# Fitting a minibinder to a Brachyspira leucine-rich repeat protein

This site on a Brachyspira leucine-rich repeat protein poses a mixed chemical problem. Its loops offer acidic groups, amides and backbone atoms that trade away water when covered, while nearby aromatic and aliphatic side chains offer nonpolar surface. A binder has to suit both.

Target sequence: MTDNDFHKLIKWAENNQAYNISSMTKKQIISAKELNLSTLDINRIPIEIFKLTNIEKLYLSFNYIEKIPKQIKNLKKLKVLDISANNIKVIPKEIFDLEMLEYLNISNNYIDKIDNDIESL

Starting binder, 63 residues: MTLFEKYEELREKHRETRSKFRKSGDQKLFEEAEKIAEEIRNIYNELAKVDPRFRQNIIKLKK

Nothing here is measured in a lab: every structure and outcome is a computed prediction. Each candidate is made from the current lead, initially the starting binder, and compared with it.

## The first helix and its arginines

Problem: If we swap in R11->Y/K63->N, does the binder hold the target any differently?

Solution: Yes, it is predicted to lose hold, and no reliable pose emerges. In the lead, R11 rests on target F62 and Y64 and hydrogen-bonds to the backbone of target N63 and A85, while K63 touches target E102. Tyrosine cannot reproduce arginine's fan of hydrogen-bond donors, though either mutation could be responsible.

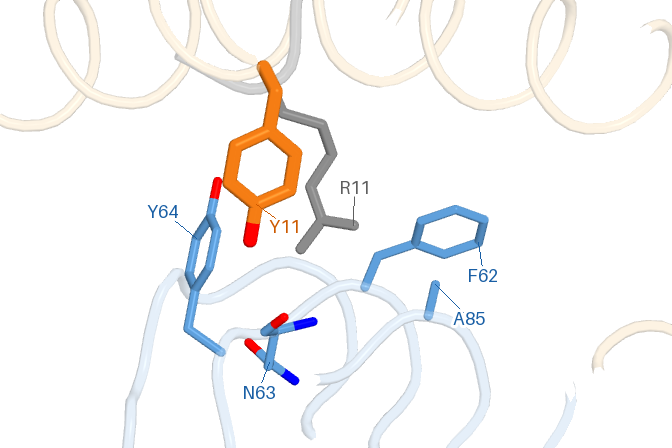
R11->Y laid onto the lead's pose near target F62, N63, Y64 and A85, with the old side chain gray, the new one orange and target residues blue. These views use one predicted model apiece and draw its polar contacts as dashes; the discussion ignores those that don't recur across predictions.

Problem: What does R11->P do to binding?

Solution: It weakens predicted binding and leaves the placement uncertain. Proline, like tyrosine, lacks the guanidinium group that reaches the target backbone, and it may also distort the helix.

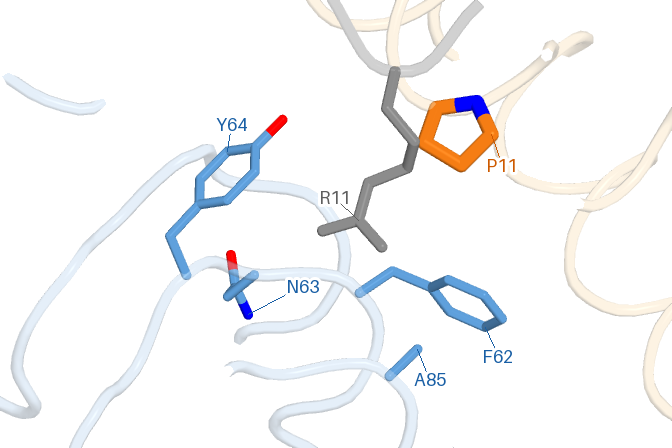
R11->P beside target F62, N63, Y64 and A85.

Problem: Which word fits binding with R15->I/R18->P, stronger or weaker?

Solution: Weaker, says the model, which cannot settle on a pose. The lead's R15 lies against target D41 and Y64. Its R18 forms a salt bridge with D41 and hydrogen-bonds to target Q17 and the N16 backbone. Losing both positive charges beside an aspartate is a plausible cause, as is a proline in mid-helix.

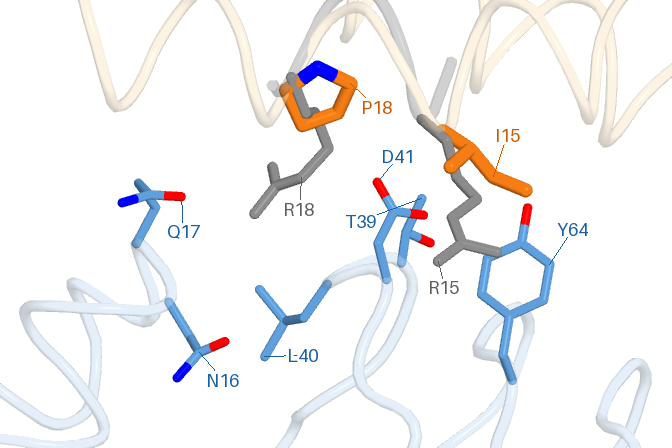
R15->I/R18->P laid onto the lead's pose near target N16, Q17, D41 and Y64.

## The helices and the following loop

Problem: Can you tell how binding shifts, if at all, with R53->H?

Solution: It shows no real predicted shift. Both side chains only graze target N108, so little seems to be at stake. The current lead stays.

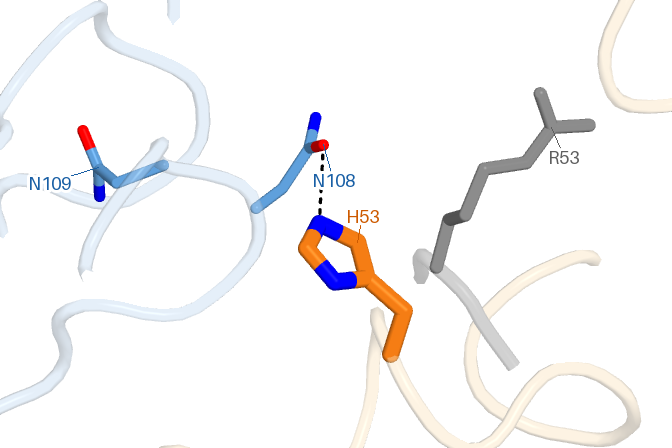
R53->H near target N108 and N109.

Problem: With R18->Q/A37->V, does the binder's hold change?

Solution: Yes, the modelled hold loosens, with no trustworthy pose. Glutamine can hydrogen-bond but cannot replace R18's salt bridge to target D41. Valine also adds bulk where A37 just brushes target T39, so the cause remains open.

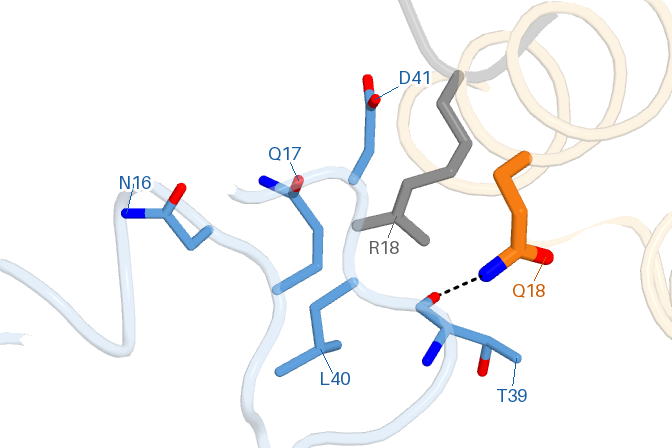
R18->Q near target N16, Q17, L40 and D41.

Problem: What does R18->P/N57->F do to binding?

Solution: It weakens computed binding, and the pose is again unresolved. R18's polar contacts are at risk, and a large ring replaces N57, which nestles against target I106 and S107 and bonds to them through its backbone. The two effects cannot be separated.

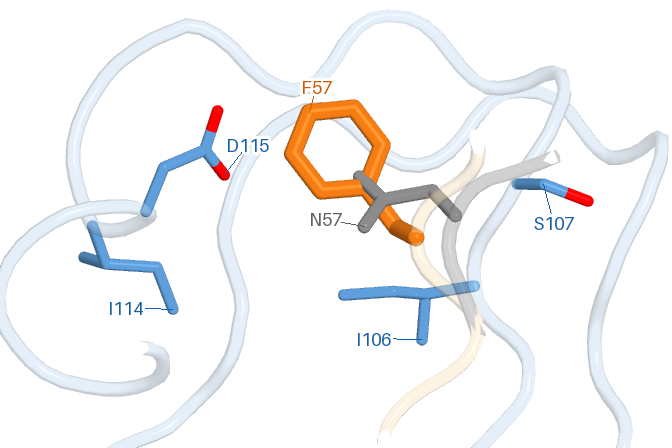
N57->F near target I106, S107 and I114.

Problem: Is binding stronger or weaker with Y44->H/I58->L?

Solution: Weaker in the prediction, without a dependable pose. The lead's Y44 packs against target F62 and N108, and I58 against target Y103 and N105. A smaller ring may cover less surface, and leucine favors strands less than isoleucine does; either could matter.

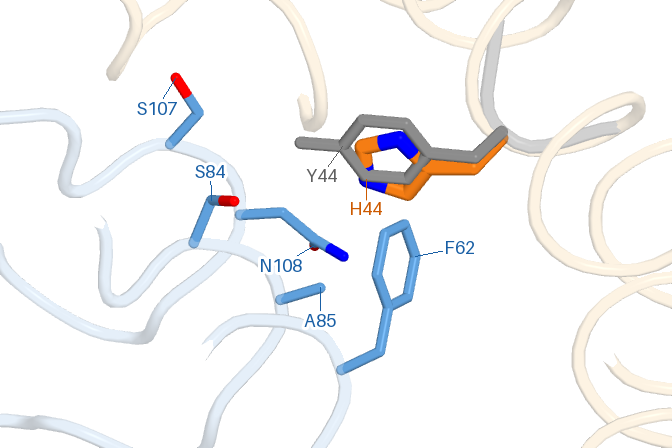
Y44->H laid onto the lead's pose near target F62, A85, S107 and N108.

## The first helix beside target Q17

Problem: How does binding shift, if at all, with R22->L?

Solution: It is predicted to shift downward, and the binder's position becomes unclear. R22 hydrogen-bonds to target Q17 and the L40 backbone. Leucine has no donors to offer, which probably explains the loss.

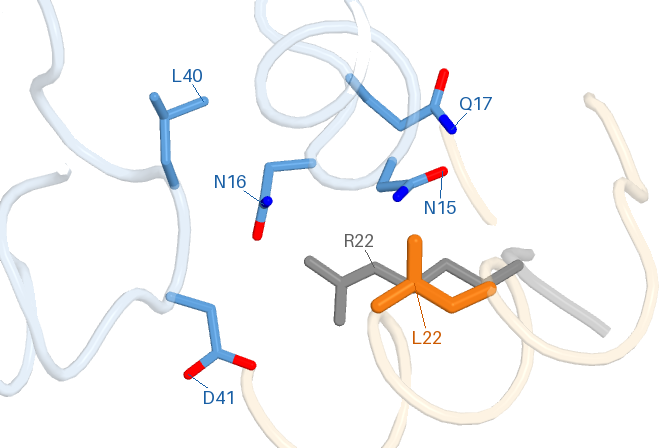
R22->L near target N16, Q17, L40 and D41.

Problem: If we swap in F21->L, does the binder hold on any differently?

Solution: Yes, it is predicted to hold on far better, and this candidate becomes the current lead. Leucine packs against target Q17 just as phenylalanine does, but its neighbors rearrange. R18 and R22 give up hydrogen bonds to Q17; R18 settles against target D41, and R22 bonds to target N16 and the D41 backbone. The smaller side chain may let these arginines seat better.

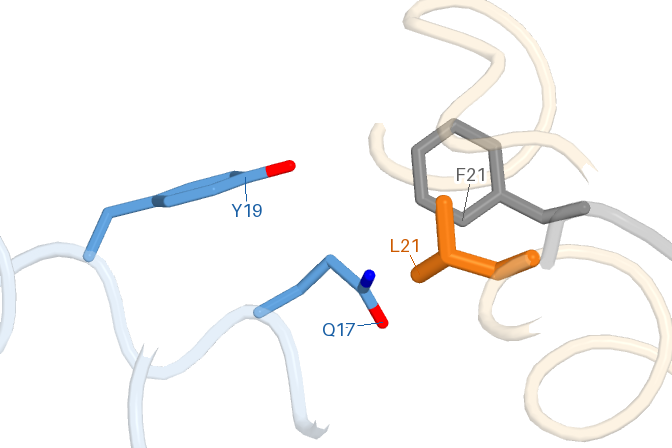
F21->L beside target Q17 and Y19.

Problem: What does R22->H/K60->R do to binding?

Solution: It weakens modelled binding. Histidine bonds to the backbone of target N15 but surrenders R22's links to target N16, L40 and D41, salt bridge included. Binder R15 loses D41 as well. R60 gains packing on target Y103, so the shorter, mostly neutral histidine is the likelier culprit, though it is not tested alone.

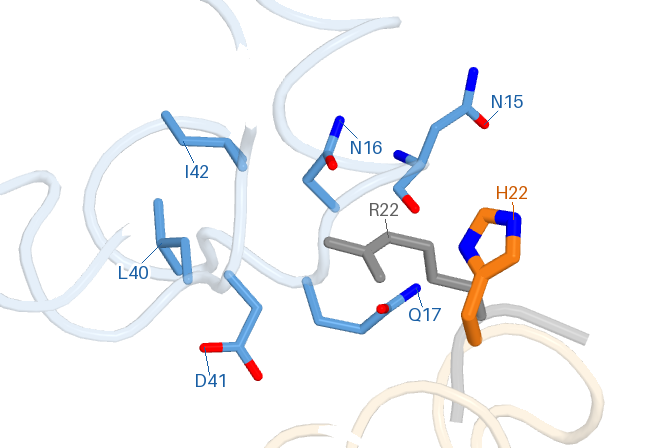
R22->H near target N15, N16, L40 and D41.

## The strand, the tail and the first helix

Problem: Stronger or weaker: which describes binding with L21->F/I59->V?

Solution: Much weaker, by prediction. With phenylalanine back, R22 loses its bonds to target N16 and the D41 backbone. Meanwhile, I59's backbone pairing with target L104 and its packing on L104, I106 and I118 give way to a valine contact with target E119. Both ends of the interface suffer, so valine's share is unknown.

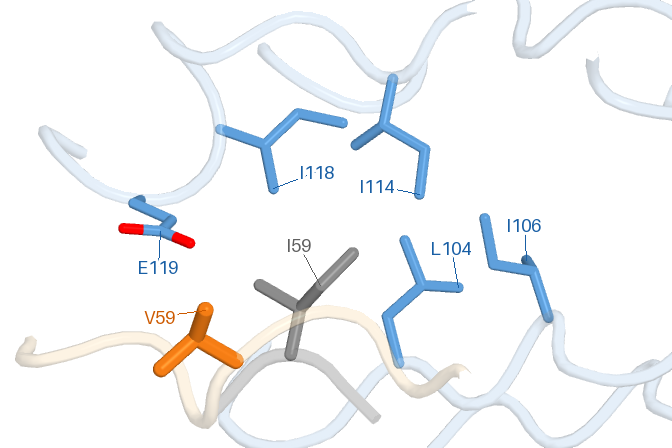
I59->V near target L104, I106, I118 and E119.

Problem: Can you tell whether binding shifts with K63->V?

Solution: Predicted binding stays about level. In the current lead, K63 has no lasting contact with the target, and valine finds none either. Some hydrogen bonds are exchanged elsewhere, and the mutation is not kept.

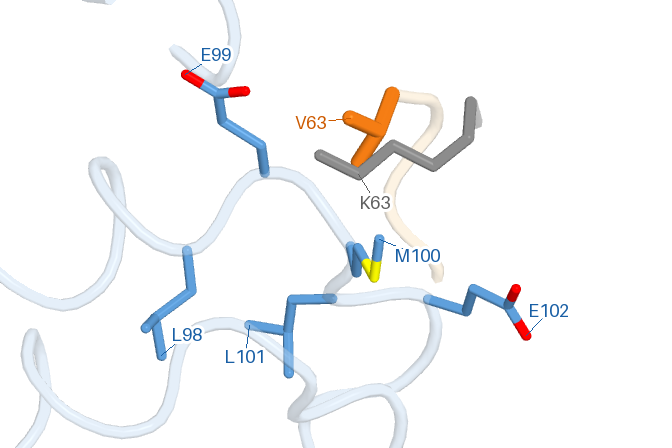
K63->V near target L98, E99, L101 and E102.

Problem: Does swapping in R18->F change the binder's hold?

Solution: Yes, the computed hold drops sharply. Phenylalanine packs on target Q17, L40 and D41, but the hydrogen bond to the target's N16 backbone disappears. Filling the space is apparently not enough: like proline and glutamine, the ring brings no positive charge to this acidic spot.

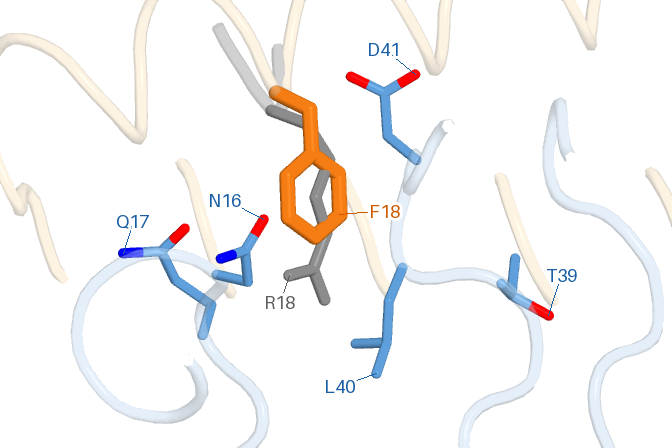
R18->F near target N16, Q17, L40 and D41.

Problem: What does R15->G/L61->M do to binding?

Solution: It greatly weakens predicted binding. Glycine forfeits R15's salt bridge with target D41 and its packing on target Y64, and may loosen the helix. Methionine keeps L61's contacts with target L101, E102 and L121, so suspicion falls mainly on position 15.

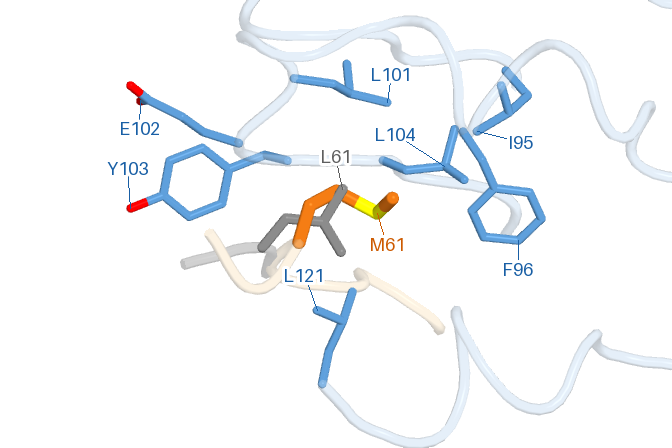
L61->M near target L101, E102 and L121.

Problem: Is binding stronger or weaker with R55->S/K63->R?

Solution: Stronger in the model, and this candidate becomes the current lead. Position 55 only skims target S107 before and after. R63, however, packs on target E99 and hydrogen-bonds to the backbone of target L98, E99 and L101, where lysine and valine find no steady purchase. Arginine's broad set of donors probably helps, though serine may contribute.

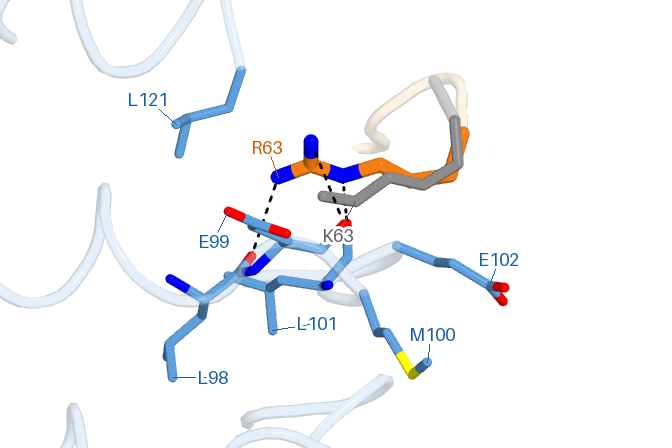
K63->R near target L98, E99 and L101.

Problem: How does binding shift, if at all, with N57->G?

Solution: It hardly shifts in the prediction, so the current lead stays. Glycine loses the packing on target I106 but keeps the backbone hydrogen bond to it. The main chain seems to matter more here than the asparagine side chain.

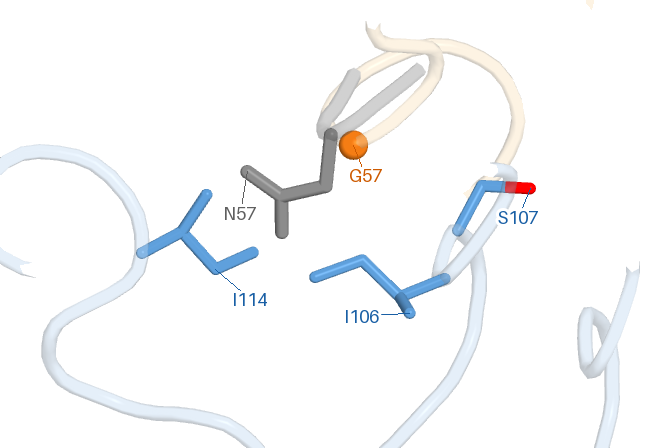
N57->G near target I106, S107 and I114.

Problem: If we swap in F54->A/L61->I, does the binder hold on any differently?

Solution: Yes, it is predicted to hold on better, giving a new current lead. Alanine gives up F54's packing on target N108, while isoleucine retains leucine's partners. New hydrogen bonds join binder H14 to the target's T39 backbone, and the binder's N57 backbone to that of target S107. Removing the ring may let the loop settle, but neither mutation can be credited alone.

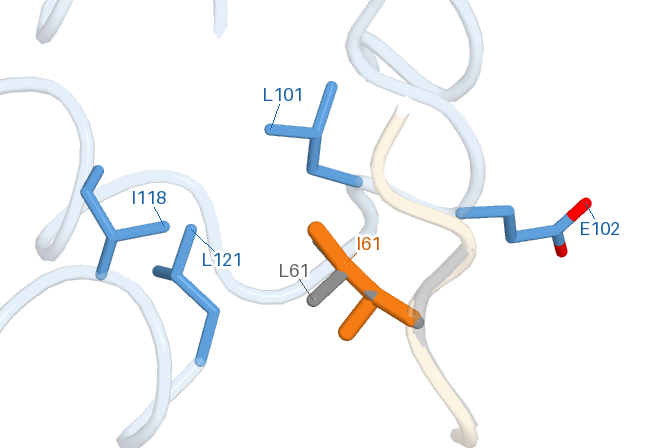
L61->I near target L101, E102 and L121.

Problem: What does L21->M do to binding?

Solution: It weakens predicted binding. Methionine still touches target Q17, but binder H14 and R18 lose their bonds to the backbone of target T39 and Q17, respectively, and R22 stops packing on target D41. Leucine's compact shape may position the helix better than either methionine or phenylalanine.

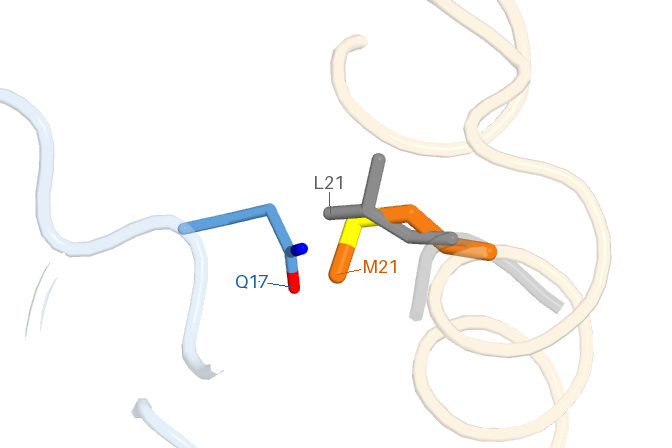
L21->M beside target Q17.

## What the target asks of a binder

The best design overall carries F21->L/F54->A/R55->S/L61->I/K63->R. Its predicted binding is far better than the starting binder's, and its interface is modelled with confidence.

Final sequence: MTLFEKYEELREKHRETRSKLRKSGDQKLFEEAEKIAEEIRNIYNELAKVDPRASQNIIKIKR

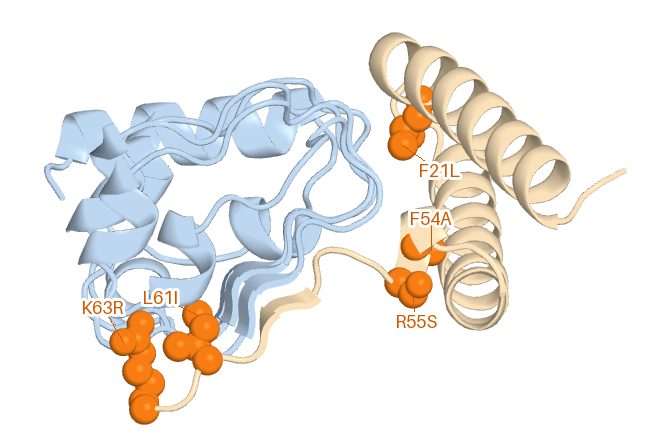
The final complex, with the target pale blue, the binder pale orange and side chains that differ from the start shown as orange spheres.

The predictions favor arginines along the binder's first helix: R11 against target F62, Y64 and the nearby backbone, and R15, R18 and R22 around target D41. Among the residues tried at position 21, beside target Q17, they prefer leucine. On the second helix, Y44 covers target F62 and N108 and is best retained, although it is never tested alone.

Farther along, the models favor backbone pairing from binder positions 57, 59 and 61 to the target's E102 to S107 stretch. Isoleucines at 59 and 61 supply nonpolar packing against target L104, I118, L101 and L121, and R63 reaches the backbone around target E99. Side chains at 53 to 55 appear less demanding, and 57 tolerates glycine.

The predictions argue against proline or glycine in the first helix, a ring or methionine at 21, and, above all, trading the first helix's interface arginines for side chains that lack their reach, charge and hydrogen-bond donors.